The target is a DUF5615 domain-containing protein from a Flavobacteriales bacterium. The site lies near the C-terminal end of the sequence shown, where a helical surface rich in alanine adjoins a short, hydrophobic strand flanked by arginines.

Target: MKFLIDENLSDKLAAHLDADHPGTQHVKHLRLAAQPDAQLWELARQDGFVILTQDDDFVELSALHGAPPKVVHLAMGNHTTPEWLGIIRANAPAIASFAADPDARLLVLR

Starting nanobody: EVQLLESGGGLVQAGDSLRLSCAASGRTSSIYTMGWFRQAPGKEREFVAAINRSGGSTYYADSVKGRFTISRDNAKNTVYLQMNSLKPEDTAIYYCAAERKVLSSGNVVEVELAYWGQGTQVTVSS

Co-folded model of the target and the binder:
């Protein structure tokens, strides 16, 4: 699986996660940083991304539209890029199980 | 309530191996992911390795890939960290950690890295 990483998280995080999850992208590198969330949502659906975000807007889109795309919501305080990388790697088994579950649409990490 | 108990730490020389154990007890049915973190003096706690409940998926920090192996024995609710080719840089307190499922409601899953052991010291001399 590959992540689409929202503009509120560092593009350096995307570079590190790409090593673990080939094809991971930051919205900045897709030249979509100023685009409406609906465009990001549709790209994620079409291209098979899992959305990785701190923002409630994608959680609301998940509730409205369901999967795909699946959403991983980081429901915790602000962290540095090394801290986020450690958190995501520690949760990698849960994320992988979630990504494979045909019934799941939203994973909340808190 | 879940309790995690680490064992197997000690003082070794560079190049040696150690095997850490983490036994989980209590209400272990809610545990999904178990793993290891470490903290060297003056540094932040860092991720080392994690394993899912089935044991089919394992994850490692880059600094330990190829040297450390995480495994589990579900009959004993125990996770192991085999540490080979130890370096002075591996000197740290090693903490066992476990993730619990906070909520699973239809198509929403919520998890939290909620349980921590007290730690076991690993010291690698040159």
């Amino acid at each position: 699986m590959k992540f689409l990483i929202d503009e509120n998280l560092s593009d350096k995080l995307a570079a590190h996660l790409d090593a673990d999850h080939p094809g991971t992208q930051h919205v900045k590198h897709l030249r979509l940083a100023a685009q409406p969330d609906a465009q990001l949502w549709e790209l994620a659906r079409q291209d098979g991304f899992v959305i990785l975000t701190q923002d409630d807007d994608f959680v609301e889109l998940s509730a409205l539209h369901g999967a795909p795309p699946k959403v991983v919501h980081l429901a915790m305080g602000n962290h540095t890029t090394p801290e986020w990388l450690g958190i995501i790697r520690a949760n990698a088994p849960a994320i992988a199980s979630f990504a494979a579950d045909p019934d799941a649409r939203l994973l909340v990490l808190r | 309530e879940v309790q995690l108990l680490e064992s197997g730490g000690g003082l070794v020389q560079a190049g040696d191996s150690l095997r850490l154990s983490c036994a989980a007890s209590g209400r272990t049915s809610s545990i999904y992911t178990m793993g290891w973190f470490r903290q060297a003096p003056g540094k932040e706690r860092e991720f080392v390795a994690a394993i899912n409940r089935s044991g089919g998926s394992t994850y490692y920090a880059d600094s330990v890939k190829g040297r450390f192996t995480i495994s589990r024995d579900n009959a004993k609710n125990t996770v192991y960290l085999q540490m080979n080719s130890l370096k002075p840089e591996d000197t740290a307190i090693y903490y066992c950690a476990a993730e619990r499922k906070v909520l699973s409601s239809g198509n929403v899953v919520e998890v939290e890295l909620a349980y921590w052991g007290q730690g076991t010291q690993v010291t690698v001399s040159s």

Numbering runs sequentially along each chain, rather than by an antibody scheme. All structures and outcomes here are computed, so experiments could tell a different story.

At the start, binder residues 107 to 112 in CDR3 run alongside target R105 to R110, pairing backbone to backbone. The binder's framework, CDR1 and CDR2 cover the helical surface from target R89 to A94.

## Mutant 1: position 113

With L113→I in CDR3, the nanobody is more likely to bind, by the model. Both side chains only graze target A90 and R110, so local contacts don't explain the gain. Elsewhere, binder F47 picks up target G86, while binder A50 leaves target P93. This becomes the running best.

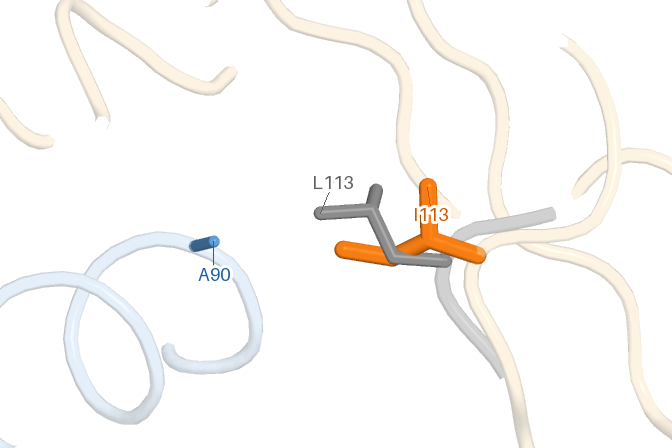
L113→I beside target A90, with the old side chain gray, the new one orange and target residues blue. Only one of the repeated predictions is pictured each time, with dashes for its possible hydrogen bonds; the text counts only contacts that most of the models share.

## Mutant 2: positions 110 and 112

E110→Y plus E112→D makes predicted binding far less likely. Both binder glutamates lie against target R110 in the running best, and E110 forms a salt bridge with it. Tyrosine cannot supply that charge, and aspartate has less reach. The model cannot place this mutant reliably, and either change could be responsible.

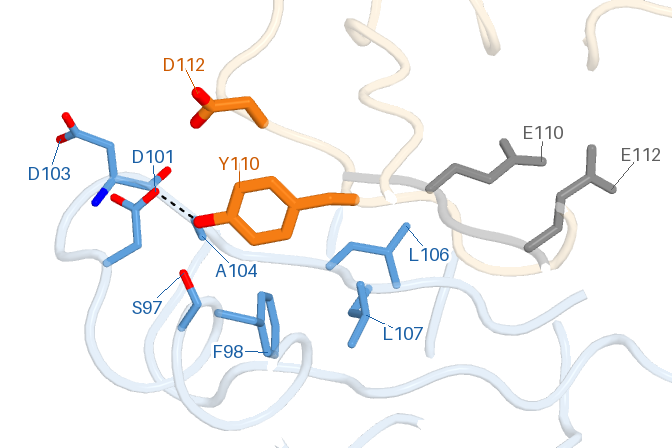
E110→Y and E112→D, with target F98, L106 and L107 among the residues drawn.

## Mutant 3: positions 52 and 59

The CDR2 pair N52→I and Y59→R is far less likely to bind, by the model. Binder N52 rests on target P93, and Y59 covers A92 and P93. No dependable pose remains. Aromatic rings pack well on proline, so trading one for a flexible, positive side chain is a plausible cost, though I52 may contribute.

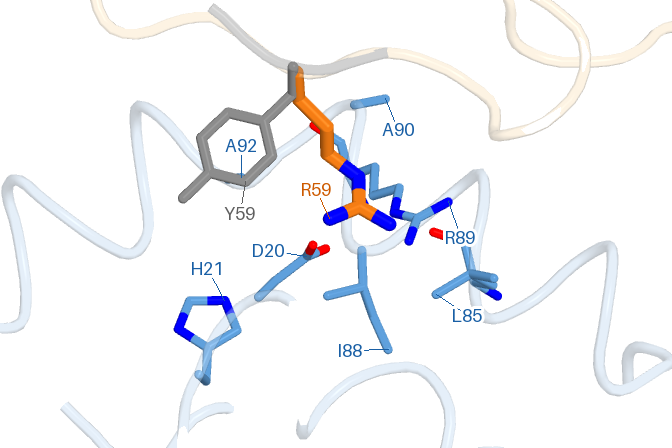
Y59→R laid onto the earlier design's pose, near target R89, A90 and A92.

## Mutant 4: positions 32, 108, 109 and 111

Combining Y32→V, V108→I, V109→I and V111→I sharply lowers the modelled chance of binding. In the running best, binder Y32 touches target A94 and hydrogen-bonds to S97, a bond valine's side chain cannot make. The binder's valines sit on target L106 and L107, where extra bulk might crowd the paired strands. With the pose uncertain, no single change can be blamed.

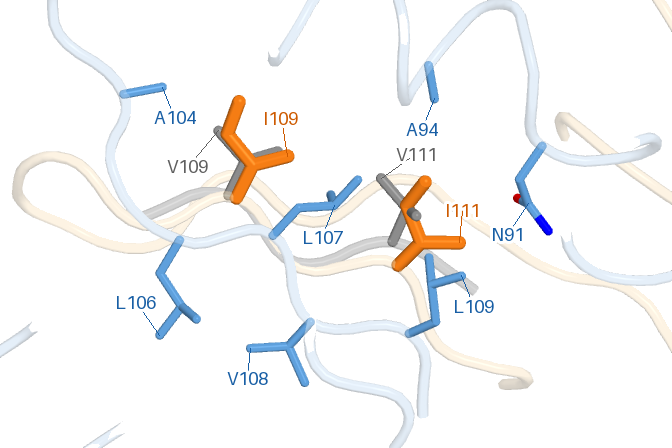
V111→I and V109→I near target A94, L106 and L107.

## Mutant 5: positions 99 and 109

The model rates E99→Y with V109→K far less likely to bind. Binder E99 only brushes the helical surface, whereas V109 pairs with the target strand and leans on its L107. A charged lysine probably suits that greasy spot poorly, but the larger tyrosine could also interfere, and no clear pose emerges.

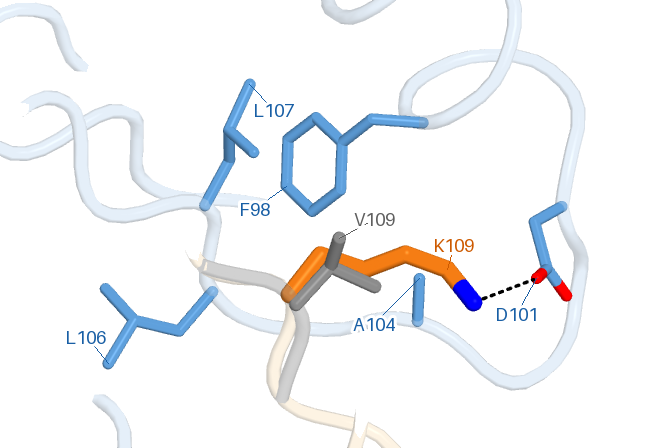
V109→K near target F98, L106 and L107.

## Mutant 6: position 32

Y32→W alone leaves the nanobody far less likely to bind in the prediction. Tryptophan stays aromatic, but it is larger and lacks tyrosine's hydroxyl. The pose becomes unreliable, suggesting that the ring fits badly by target A94, that the hydrogen bond to target S97 matters here, or both.

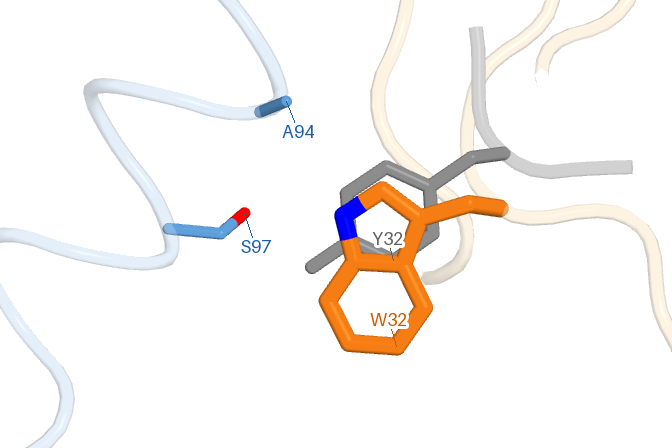
Y32→W beside target A94 and S97.

## Mutant 7: positions 59 and 108

With Y59→Q and V108→L, binding is less likely, by the model. Glutamine removes the ring covering target A92 and P93. Leucine keeps a hydrophobic group for target L106, but favors strand geometry less than valine does. Either could hurt, and the model settles on no trustworthy arrangement.

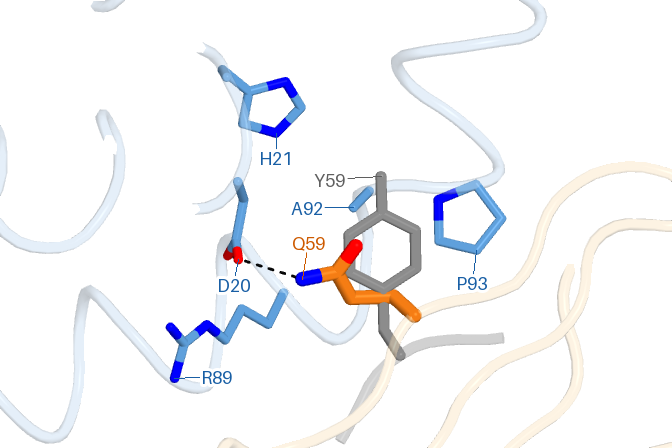
Y59→Q near target R89, A92 and P93.

## Mutant 8: positions 32, 57, 111 and 113

Y32→I, S57→R, V111→Y and I113→L together lower the predicted likelihood of binding. This set removes the hydroxyl near target S97, puts a big ring where valine meets target L107, and undoes the gainful change of mutant 1. Binder S57 has no consistent contact to lose. The resulting pose is too uncertain to separate these effects.

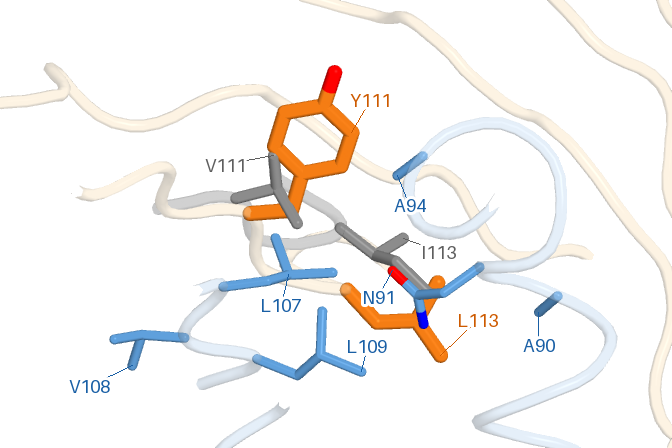
V111→Y and I113→L near target A90, A94 and L107.

## Mutant 9: positions 52 and 109

N52→S with V109→I is more likely to bind, by the model. The contacts are unchanged: binder S52 still meets target P93, and I109 keeps the backbone bonds to target L106 and V108 while resting on L107. Isoleucine may fill that space better while retaining valine's strand-friendly branching, but serine could equally be the source of the gain. Both carry forward into the running best.

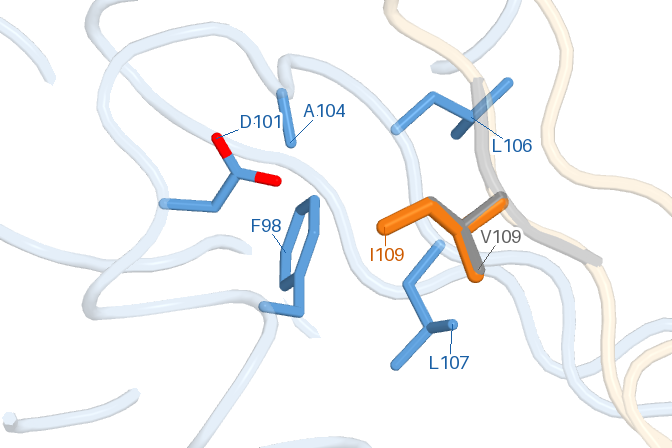
V109→I near target F98, L106 and L107.

## Mutant 10: positions 59, 99, 107 and 109

Modelled binding becomes far less likely with Y59→L, E99→K, N107→D and I109→L. The binder loses its ring over target P93, reverses a charge near the helical surface and alters both residues that pair with target L106. Aspartate might attract target R105, but it could also be repelled by nearby target D103. Without a reliable pose, these remain guesses.

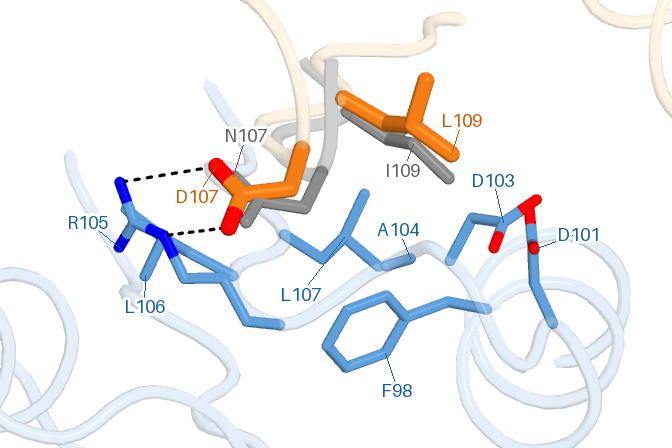
I109→L and N107→D near target D103, R105 and L107.

## Mutant 11: positions 59 and 110

Y59→L plus E110→W is much less likely to bind, according to the model. Leucine offers target A92 and P93 no flat face, and tryptophan cannot form the salt bridge to target R110. Placement is again uncertain, and both losses are suspects.

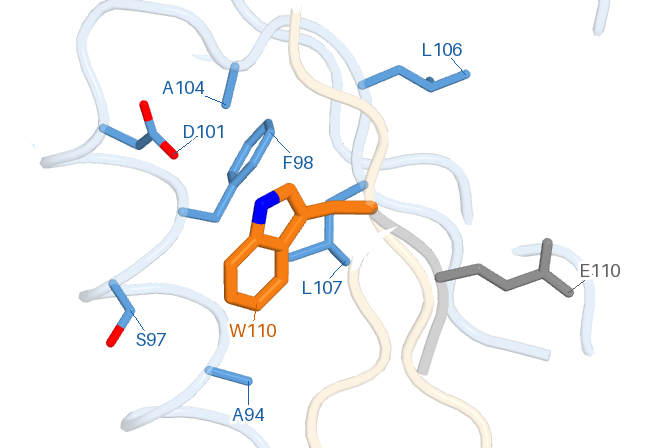
E110→W, with target F98, L106 and L107 among the residues drawn.

## Mutant 12: positions 108 and 112

After V108→S and E112→S, the model finds binding less likely. The pose also changes. Binder position 108 moves from target L106 to a backbone bond with R110, while position 112 moves from target R110 to R105 and L106. That swap suggests CDR3 now runs the opposite way, so the original side chains may help set its alignment.

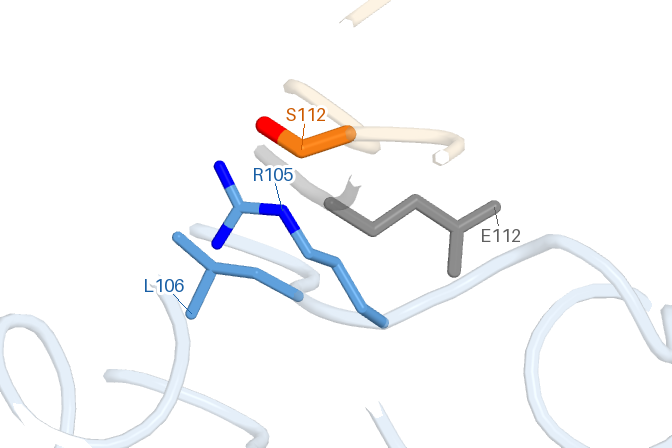
E112→S by target R105 and L106, with the old binder laid onto the new pose.

## Mutant 13: position 110

By the model, E110→Q on its own is far less likely to bind. Glutamine has nearly the shape of glutamate but no charge, and even this swap leaves no dependable pose. The salt bridge to target R110 therefore looks important, which also fits the mutants carrying tyrosine or tryptophan here.

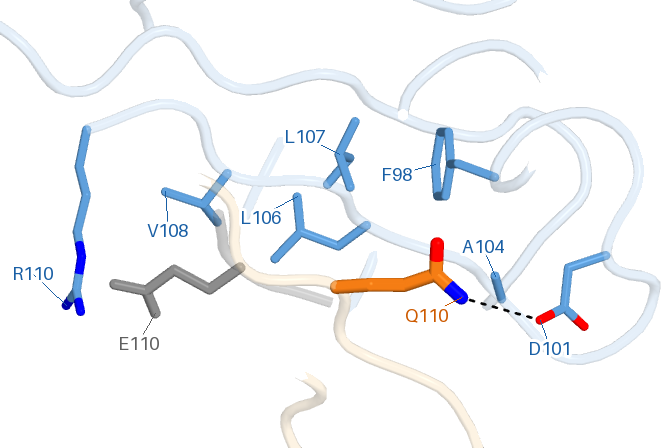
E110→Q near target V108 and R110.

## Mutant 14: position 107

N107→Q leaves the nanobody about as likely to bind, by the model. Glutamine keeps the backbone bonds to target R105 and L106, along with the other contacts to R105, but loses touch with A104. That suggests some freedom in the side chain. The running best keeps N107.

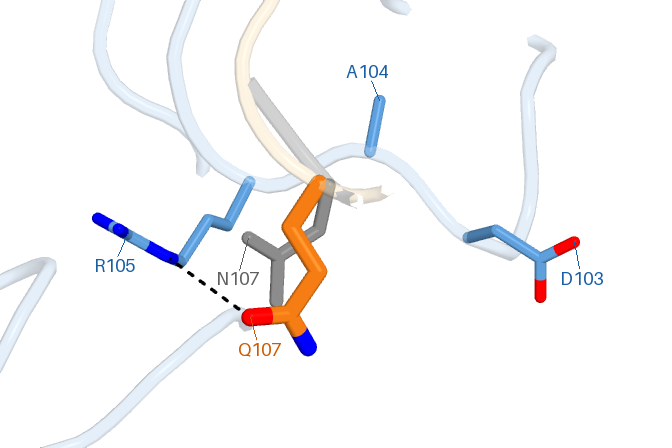
N107→Q beside target D103, A104 and R105.

## Mutant 15: positions 59 and 108

The conservative pair Y59→F and V108→I is less likely to bind in the model. Binder F59 still covers target A92 and P93, and I108 touches target R105 as well as L106. These contacts don't account for the drop, which could come from the missing hydroxyl or the added bulk.

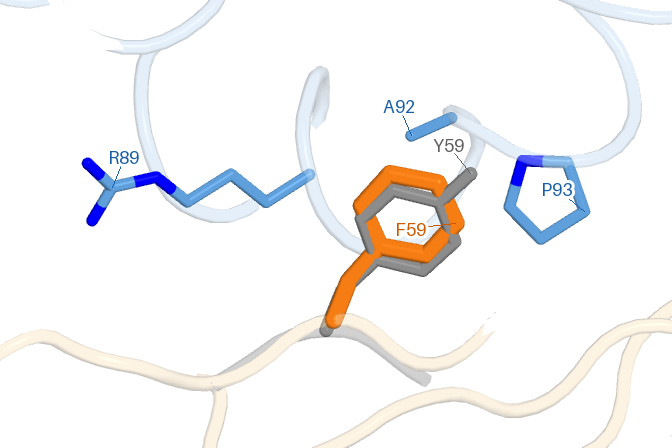
Y59→F near target R89, A92 and P93.

## Mutant 16: positions 33, 99, 107 and 110

With T33→D, E99→N, N107→G and E110→D, the nanobody is far more likely to bind, by the model. Binder D33 stays on target P93, N99 only skims A94, and the shorter D110 preserves the salt bridge to target R110. Binder G107 gives up side-chain contacts but keeps its backbone bonds to target R105 and L106.

Elsewhere, binder G106 gains a backbone hydrogen bond to target R105, A50 returns to P93, and I113 settles on A90. Binder E44 also no longer sits near the like-charged target E83. Glycine's flexibility may help the loop seat itself, but no change is isolated. All four carry forward.

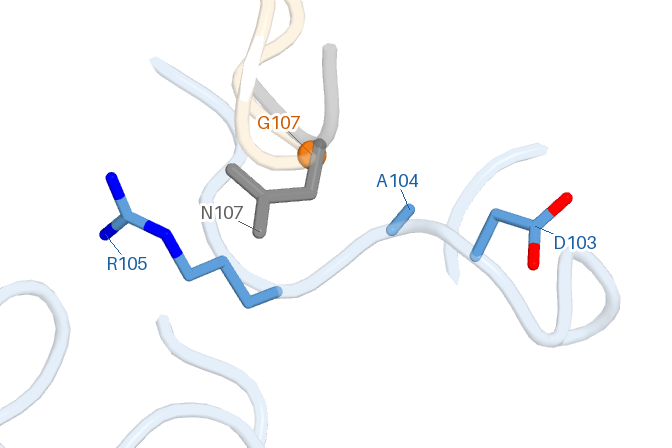
N107→G beside target D103, A104 and R105.

## What the target wants

Mutant 16 is the best design overall, with a confidently modelled interface and a far higher predicted likelihood of binding than the start.

Final nanobody: EVQLLESGGGLVQAGDSLRLSCAASGRTSSIYDMGWFRQAPGKEREFVAAISRSGGSTYYADSVKGRFTISRDNAKNTVYLQMNSLKPEDTAIYYCAANRKVLSSGGVIDVEIAYWGQGTQVTVSS

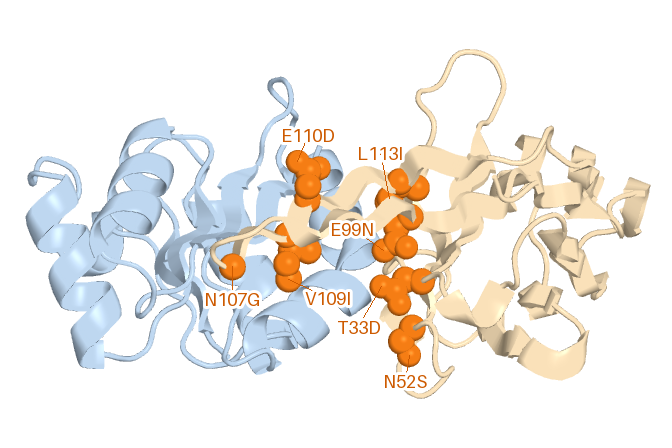
The final complex, with the target pale blue, the binder pale orange and side chains that differ from the start as orange spheres.

The predictions favor a CDR3 that pairs backbone to backbone with target R105 to R110. The best design uses branched hydrophobic residues here: binder V108 on target L106, and I109 and V111 on target L107. The clearest preference is for an acid at binder 110, facing target R110, with either glutamate or aspartate making the bridge. Binder 107 accepts asparagine, glutamine or glycine.

On the helical surface, the favored design covers target A90 with binder F37, F47 and I113. It surrounds target P93 with the small binder residues D33, A50 and S52 and the ring of Y59, and pairs binder D62 with target R89. Tyrosine is the safer choice at binder 32, although it makes no steady contact in the final pose.

The predictions argue against neutralizing binder 110 or putting tryptophan at 32. Replacing binder Y59 or V108, or putting lysine at 109, also fares poorly, though each is seen only alongside other changes.